# Minibinder designs against replication protein RepA

The starting design was an 85-residue minibinder that lay with its second and third helices against replication protein RepA from a Thermococci archaeon (the target sequence may be a single domain). All structures and binding effects here were computed predictions, not measurements.

Target sequence: MKRRRAAPREIGEIKANDVRVRLIGVVISRTGDGDLIIDDGTGQARIVGDEIPEVPLKAVVKVIGRVVQEDPPEIYAEIVKDISNINREYYKKLVKLRREVGV

Starting design: MSEEEEEESKKATKKFLKMLKEVKKALEEAKKSDDEIASMFKVEFLVDKLEDFWLIFGGAMTKEDLERNLRKLVYVQKEFEEQFA

Co-folded model of the target and the binder:
Amino acid sequence: MKRRRAAPREIGEIKANDVRVRLIGVVISRTGDGDLIIDDGTGQARIVGDEIPEVPLKAVVKVIGRVVQEDPPEIYAEIVKDISNINREYYKKLVKLRREVGV
Amino acid sequence: MSEEEEEESKKATKKFLKMLKEVKKALEEAKKSDDEIASMFKVEFLVDKLEDFWLIFGGAMTKEDLERNLRKLVYVQKEFEEQFA
């Protein structure tokens, strides 16, 4: 079932047995159905769901969702949040420390 | 470093630590809960809010506080992931 915590991933890291993931990426495209295509520098993922908010192109979004397909990556979103106001240098520090600590 | 910078950092850190306390409380409550799914989502939501706060408002912190609070953030994220592995 979908009980597991959302694993923080870069898009290129999404694994075959991931269930729920947390991604951060830039919106590079929107489909006619309201899906998003996001890019995080390691890959591109399609974001699908029932209630995807209208975020502008180039917005930075955080997505928590279920992996529907690994290749090409497709995520059924539980949450899509515009976080364009984060400090990008701090985000890099966060990612670096998470890798050092093993999370 | 000026007194104004230290005072601003103390205010931002105080808010961060209050949010961190909420996460820690939710982690303890989850250990006692018979609804694993609901408790996991609650912790996940609070950890996510704490992360966003640090990423958005960390600029109000001194370099020392910023780095110290980053470690607290990452270690509580680790605690969450271990408890719900």

Binder helix 2 ran from the target's arginine-rich N-terminal loop, across strands carrying Arg20, Arg22, Lys62 and Lys81, to the loop at Asn85 to Asn87. Helix 3 lay along the target's C-terminal helix, from Tyr90 to Val101. Each mutation was made in the best design so far and compared with it.

Design 1. Mutating methionine 40 to glutamine gave a poorer predicted binder. In helix 2, the methionine had rested against the target's Arg4 and Arg5. Glutamine stayed against Arg4 and hydrogen-bonded to its backbone, but left Arg5. Arginine has a long hydrocarbon stem, which a flexible nonpolar side chain probably covers better than an amide does.

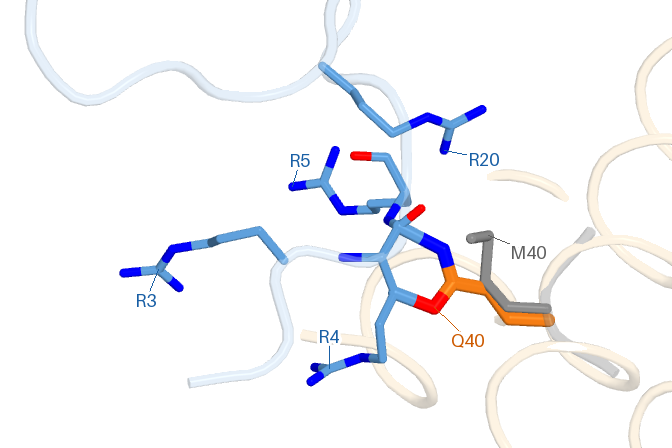
Methionine 40 to glutamine near target Arg3, Arg4, Arg5 and Arg20, with the old side chain gray, the new one orange and target residues blue. Each close-up shows one of several predicted models, with close polar atoms joined by dashes; the discussion ignores those that don't recur across predictions.

Design 2. Changing glutamate 44 to glycine was predicted to destabilize the complex greatly. This helix 2 glutamate had formed a salt bridge with target Arg20 and a hydrogen bond to the backbone of target Ala6. Glycine made no lasting contact, and binder Glu81 also lost touch with target Arg5. The glutamate seemed to anchor the target's N-terminal loop, and glycine may have weakened the helix as well.

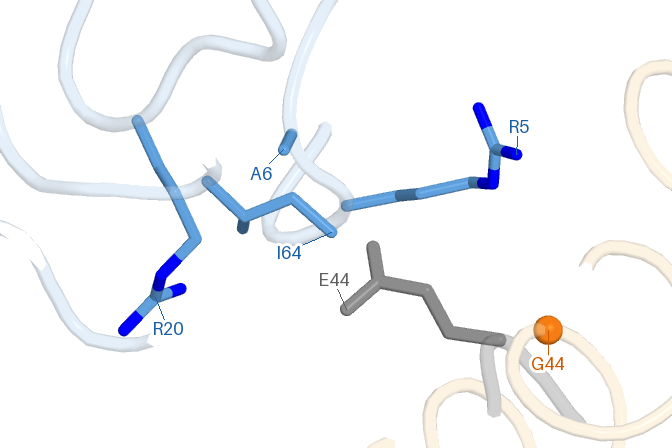
Glutamate 44 to glycine, with target Arg5, Ala6, Arg20 and Ile64.

Design 3. With leucine 55 mutated to proline, the design ranked far lower. Near the end of helix 2, the leucine had nestled among target Ile86, Tyr90, Tyr91 and Leu94, its backbone hydrogen-bonded to that of target Asn87. The variant could not be placed reliably on the target. Proline is shorter and distorts helices, so it probably spoiled both the hydrophobic fit and the backbone geometry.

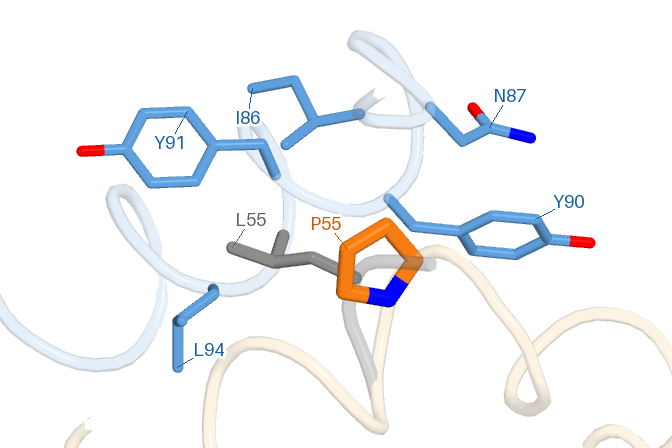
Leucine 55 to proline, with target Ile86, Asn87, Tyr90, Tyr91 and Leu94.

Design 4. The predicted effect of mutating leucine 70 to phenylalanine was strongly negative. From helix 3, both side chains touched target Lys93, Leu94 and Leu97. Further along, however, binder Val74 lost target Arg98 and Val101, and binder Tyr75 lost that valine too. The bulkier ring may have propped the two helices apart.

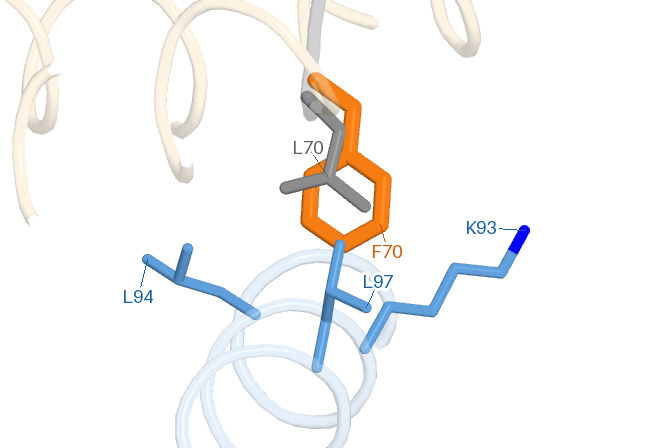
Leucine 70 to phenylalanine, with target Lys93, Leu94 and Leu97.

Design 5. Mutating glutamate 51 to tyrosine was predicted to diminish binding sharply. The glutamate, in helix 2, had paired with target Arg22 and Lys62 while touching target Leu94. Tyrosine lay against the target's Leu94 and Arg98 but could form no salt bridges. Nearby, binder Trp54 gained target Leu94, binder Gln77 gained target Val103, and binder Leu70 lost target Lys93. The added packing apparently could not replace a negative charge between basic residues.

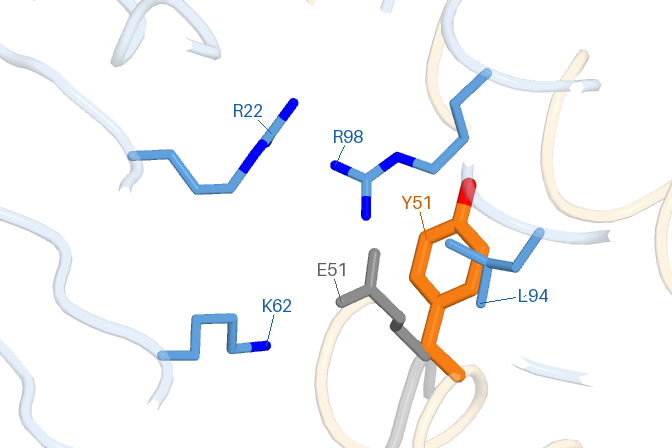
Glutamate 51 to tyrosine, with target Arg22, Lys62, Leu94 and Arg98.

Design 6. The mutation of isoleucine 56 to glutamine ranked lower. At the end of helix 2, isoleucine had covered target Asn85 and Ile86, whereas glutamine reached only Asn85. Binder Asp48 gained a salt bridge with target Arg22, but this seemingly did not offset the lost hydrophobic contact.

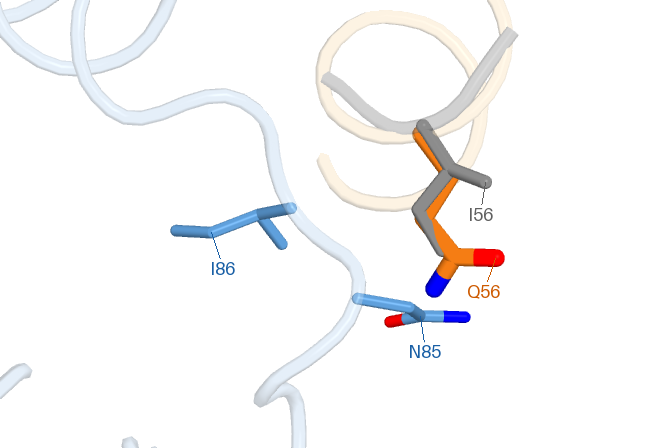
Isoleucine 56 to glutamine, with target Asn85 and Ile86.

Design 7. Changing glutamate 81 to leucine left predicted binding about the same. Late in helix 3, the glutamate had touched target Arg5 and Val103 and formed a salt bridge with target Arg98. Leucine instead lay against target Arg5 and Pro8, hydrogen-bonding through its backbone to that arginine, while binder Lys78 lost its packing against target Val101. Gains and losses appeared to cancel, and the glutamate was retained.

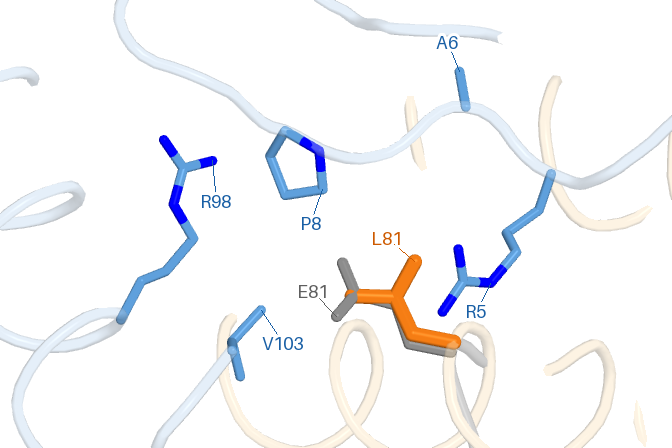
Glutamate 81 to leucine, with target Arg5, Ala6, Pro8, Arg98 and Val103.

Design 8. Mutating aspartate 52 to threonine was predicted to destabilize the complex. The aspartate, in helix 2, had bridged the target's Lys62 and Lys81. Threonine offered only a hydrogen bond to Lys62, and a neutral hydroxyl was probably a weak substitute for a carboxylate between two lysines.

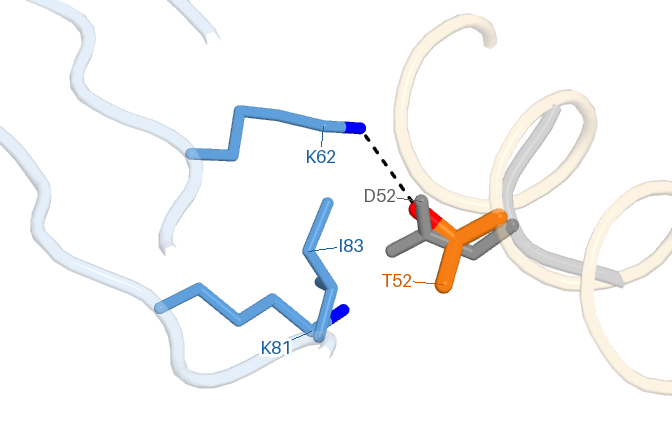
Aspartate 52 to threonine, with target Lys62, Lys81 and Ile83.

Design 9. After mutation of leucine 66 to histidine, the design ranked about level. Histidine preserved this helix 3 position's contact with target Tyr90 and added a hydrogen bond to target Lys93. Such a bond may be worth little where water competes for it, and the mutation was not kept.

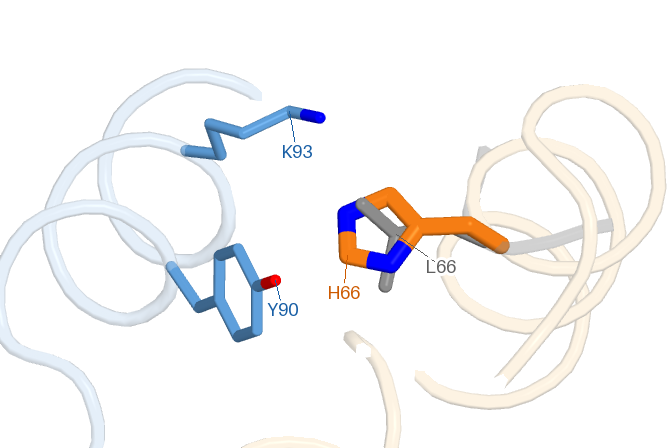
Leucine 66 to histidine, with target Tyr90 and Lys93.

Design 10. Mutating glutamate 81 to glutamine gave a better predicted binder. Glutamine gave up the salt bridge with target Arg98 and the contact with target Val103. It stayed against target Arg5 and hydrogen-bonded both to that residue and to the backbone of target Gly102. Since leucine had brought no gain, removing the charge was probably not enough; the amide's ability to donate and accept hydrogen bonds may have mattered. This became the best design so far.

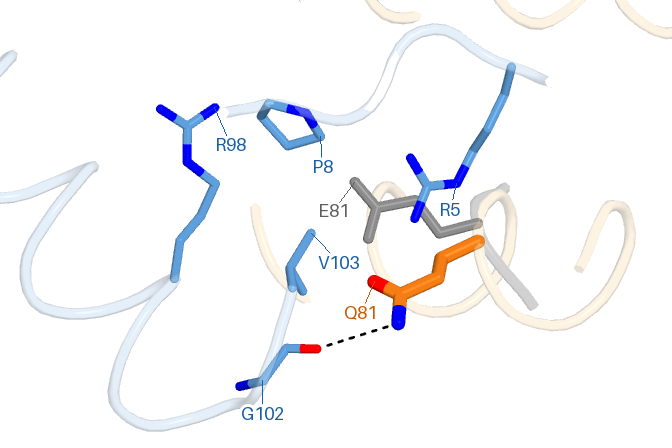
Glutamate 81 to glutamine, with target Arg5, Pro8, Arg98, Gly102 and Val103.

Design 11. Changing lysine 78 to isoleucine had a negative predicted effect. From helix 3, lysine had lain along target Val101 and Val103 and hydrogen-bonded to the backbone of target Gly102. Isoleucine kept the valine contacts but not the bond, and binder Val74 and Tyr75 both lost target Val101. The lysine's amino group may have helped hold the target's tail in place.

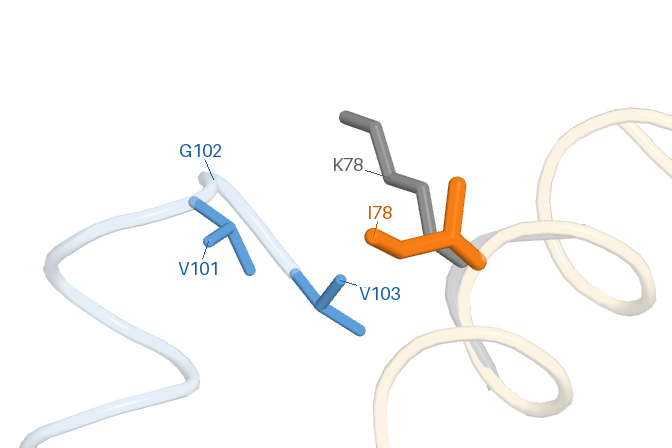
Lysine 78 to isoleucine, with target Val101, Gly102 and Val103.

Design 12. Mutating glutamine 77 to glutamate was predicted to boost binding. In the best design so far, this helix 3 glutamine only grazed target Arg22, Leu94, Arg98 and Val103. Glutamate, nearly identical in shape, formed salt bridges with both arginines, which probably outweighed the loss of the hydrogen bond between binder Gln81 and target Arg5. The mutation was carried forward together with Gln81.

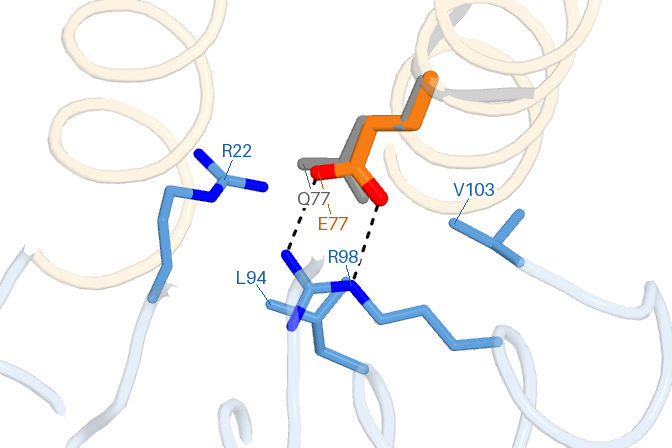
Glutamine 77 to glutamate, with target Arg22, Leu94, Arg98 and Val103.

Design 13. The mutation of phenylalanine 80 to glutamate produced a much poorer predicted binder. The ring, in helix 3, had rested against target Arg5, and without it no dependable binding arrangement emerged. Although glutamate might seem a natural partner for arginine, the position apparently needed a broad nonpolar surface, perhaps also to support the binder's own fold.

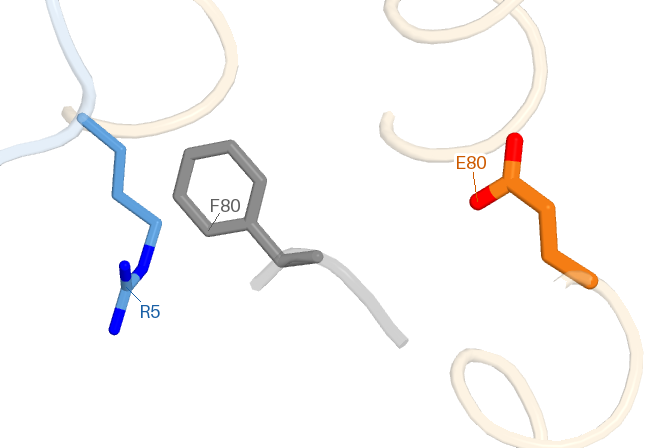
Phenylalanine 80 to glutamate beside target Arg5, with the variant laid onto the earlier design's pose.

Design 14. Changing glutamate 67 to aspartate had an essentially neutral predicted effect. In helix 3, glutamate had only brushed target Lys93. Aspartate formed a salt bridge with it, and binder Glu77 gained contact with target Val103. An ion pair at the rim may contribute little, and the mutation was dropped.

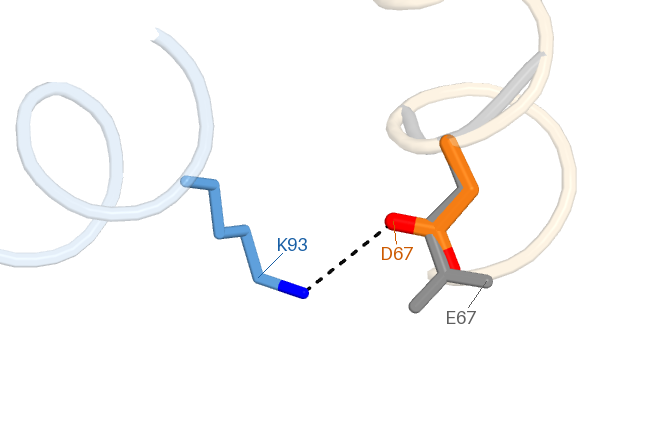
Glutamate 67 to aspartate, with target Lys93.

Design 15. With isoleucine 56 mutated to histidine, the design ranked much lower. Histidine touched target Ile86 but lost target Asn85, the reverse of glutamine. Neither polar replacement covered both, suggesting that isoleucine's branched, nonpolar shape suited this loop. The contacts did not explain why histidine cost so much.

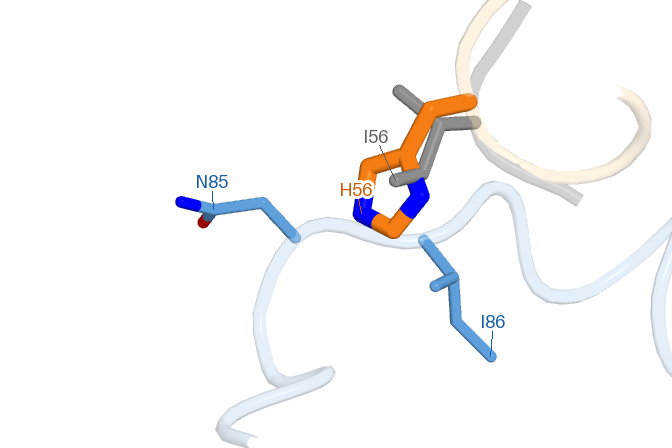
Isoleucine 56 to histidine, with target Asn85 and Ile86.

Design 16. Mutating phenylalanine 41 to tyrosine made no clear difference to predicted binding. Both rings lay against target Arg3 and Arg20 from helix 2, and tyrosine added a hydrogen bond to Arg3. The shared ring probably did the useful work, and phenylalanine stayed.

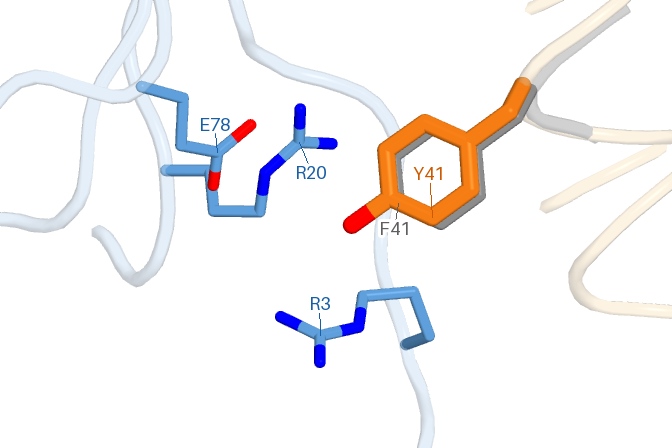
Phenylalanine 41 to tyrosine, with target Arg3, Arg20 and Glu78.

Design 17. The mutation of tryptophan 54 to tyrosine ranked roughly the same. Tryptophan, in helix 2, had leaned on target Tyr90, which the smaller ring hardly reached. Meanwhile the backbone of binder Gly59 hydrogen-bonded to target Tyr90, and binder Leu73 settled against target Leu94. These shifts may have compensated, but the mutation was not adopted.

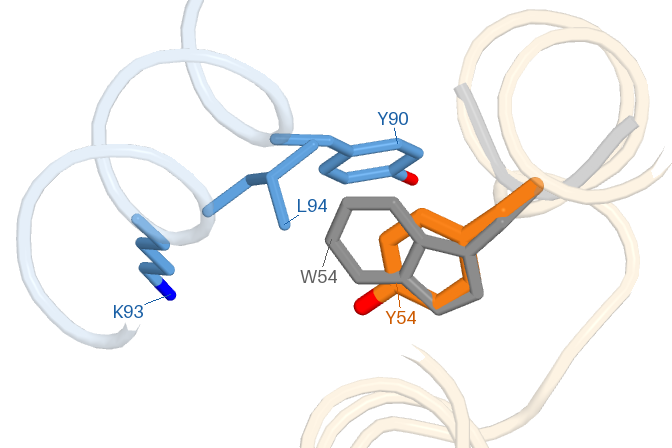
Tryptophan 54 to tyrosine, with target Tyr90, Lys93 and Leu94.

Design 18. Changing isoleucine 37 to valine left the complex's predicted stability much as it was. The shorter side chain lost this helix 2 position's contact with target Arg3, while binder Glu77 gained one with target Val103. The Arg3 contact seemed peripheral, and isoleucine was retained.

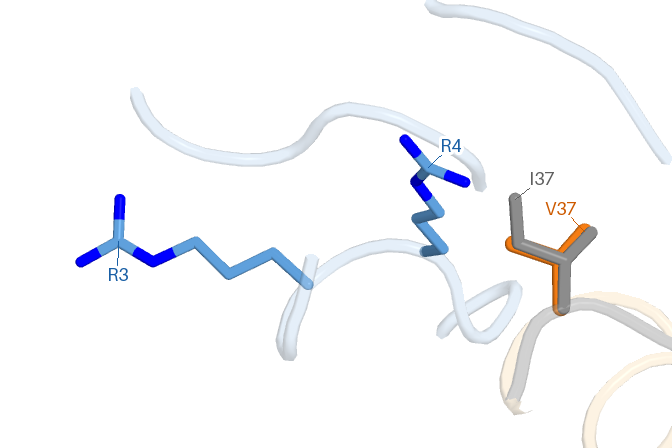
Isoleucine 37 to valine, with target Arg3 and Arg4.

Design 19. Mutating leucine 73 to valine gave a comparable predicted binder. Both side chains only skimmed target Leu94 from helix 3. Binder Glu77 traded its salt bridge with target Arg98 for one with target Arg5 and came against target Pro8 and Val103. The exchange appeared even, and the mutation was not kept.

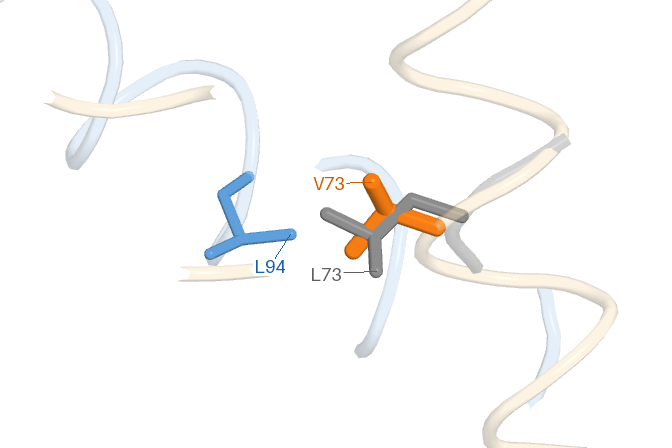
Leucine 73 to valine, with target Leu94.

The best design overall was design 12, carrying glutamate 81 to glutamine and glutamine 77 to glutamate. It ranked far higher than the starting design, and its interface was predicted with confidence.

Final design: MSEEEEEESKKATKKFLKMLKEVKKALEEAKKSDDEIASMFKVEFLVDKLEDFWLIFGGAMTKEDLERNLRKLVYVEKEFQEQFA

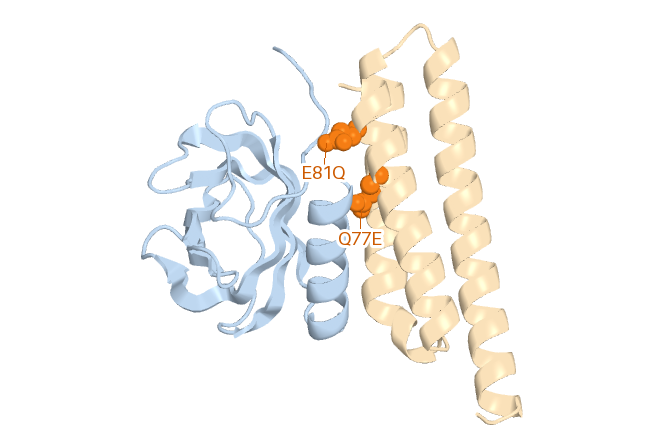
The whole final complex, with the target pale blue, the binder pale orange and side chains that differ from the start as orange spheres.

Against the target's basic strands, the predictions favored well-placed acidic side chains: binder Glu44 at target Arg20, Glu51 and Glu77 at target Arg22 and Arg98, and Asp52 at target Lys62 and Lys81. Binder Asp48 shared those lysines but was not varied.

Around the target's Ile86 and C-terminal helix, the predictions favored aliphatic side chains of matching size, namely binder Leu55, Ile56 and Leu70. Target Arg5 was best served by the nonpolar surfaces of binder Met40 and Phe80. At the target's tail, binder Lys78 and Gln81 supplied hydrogen bonds to the backbone of Gly102. Binder positions 37, 41, 54, 66, 67 and 73 tolerated the replacements tried, without gain.

The changes to avoid, by these predictions, were neutralizing the acids at binder positions 44, 51 and 52, putting polar residues at 40, 56 or 80, and introducing proline at 55, a bulky ring at 70 or a side chain unable to hydrogen-bond at 78.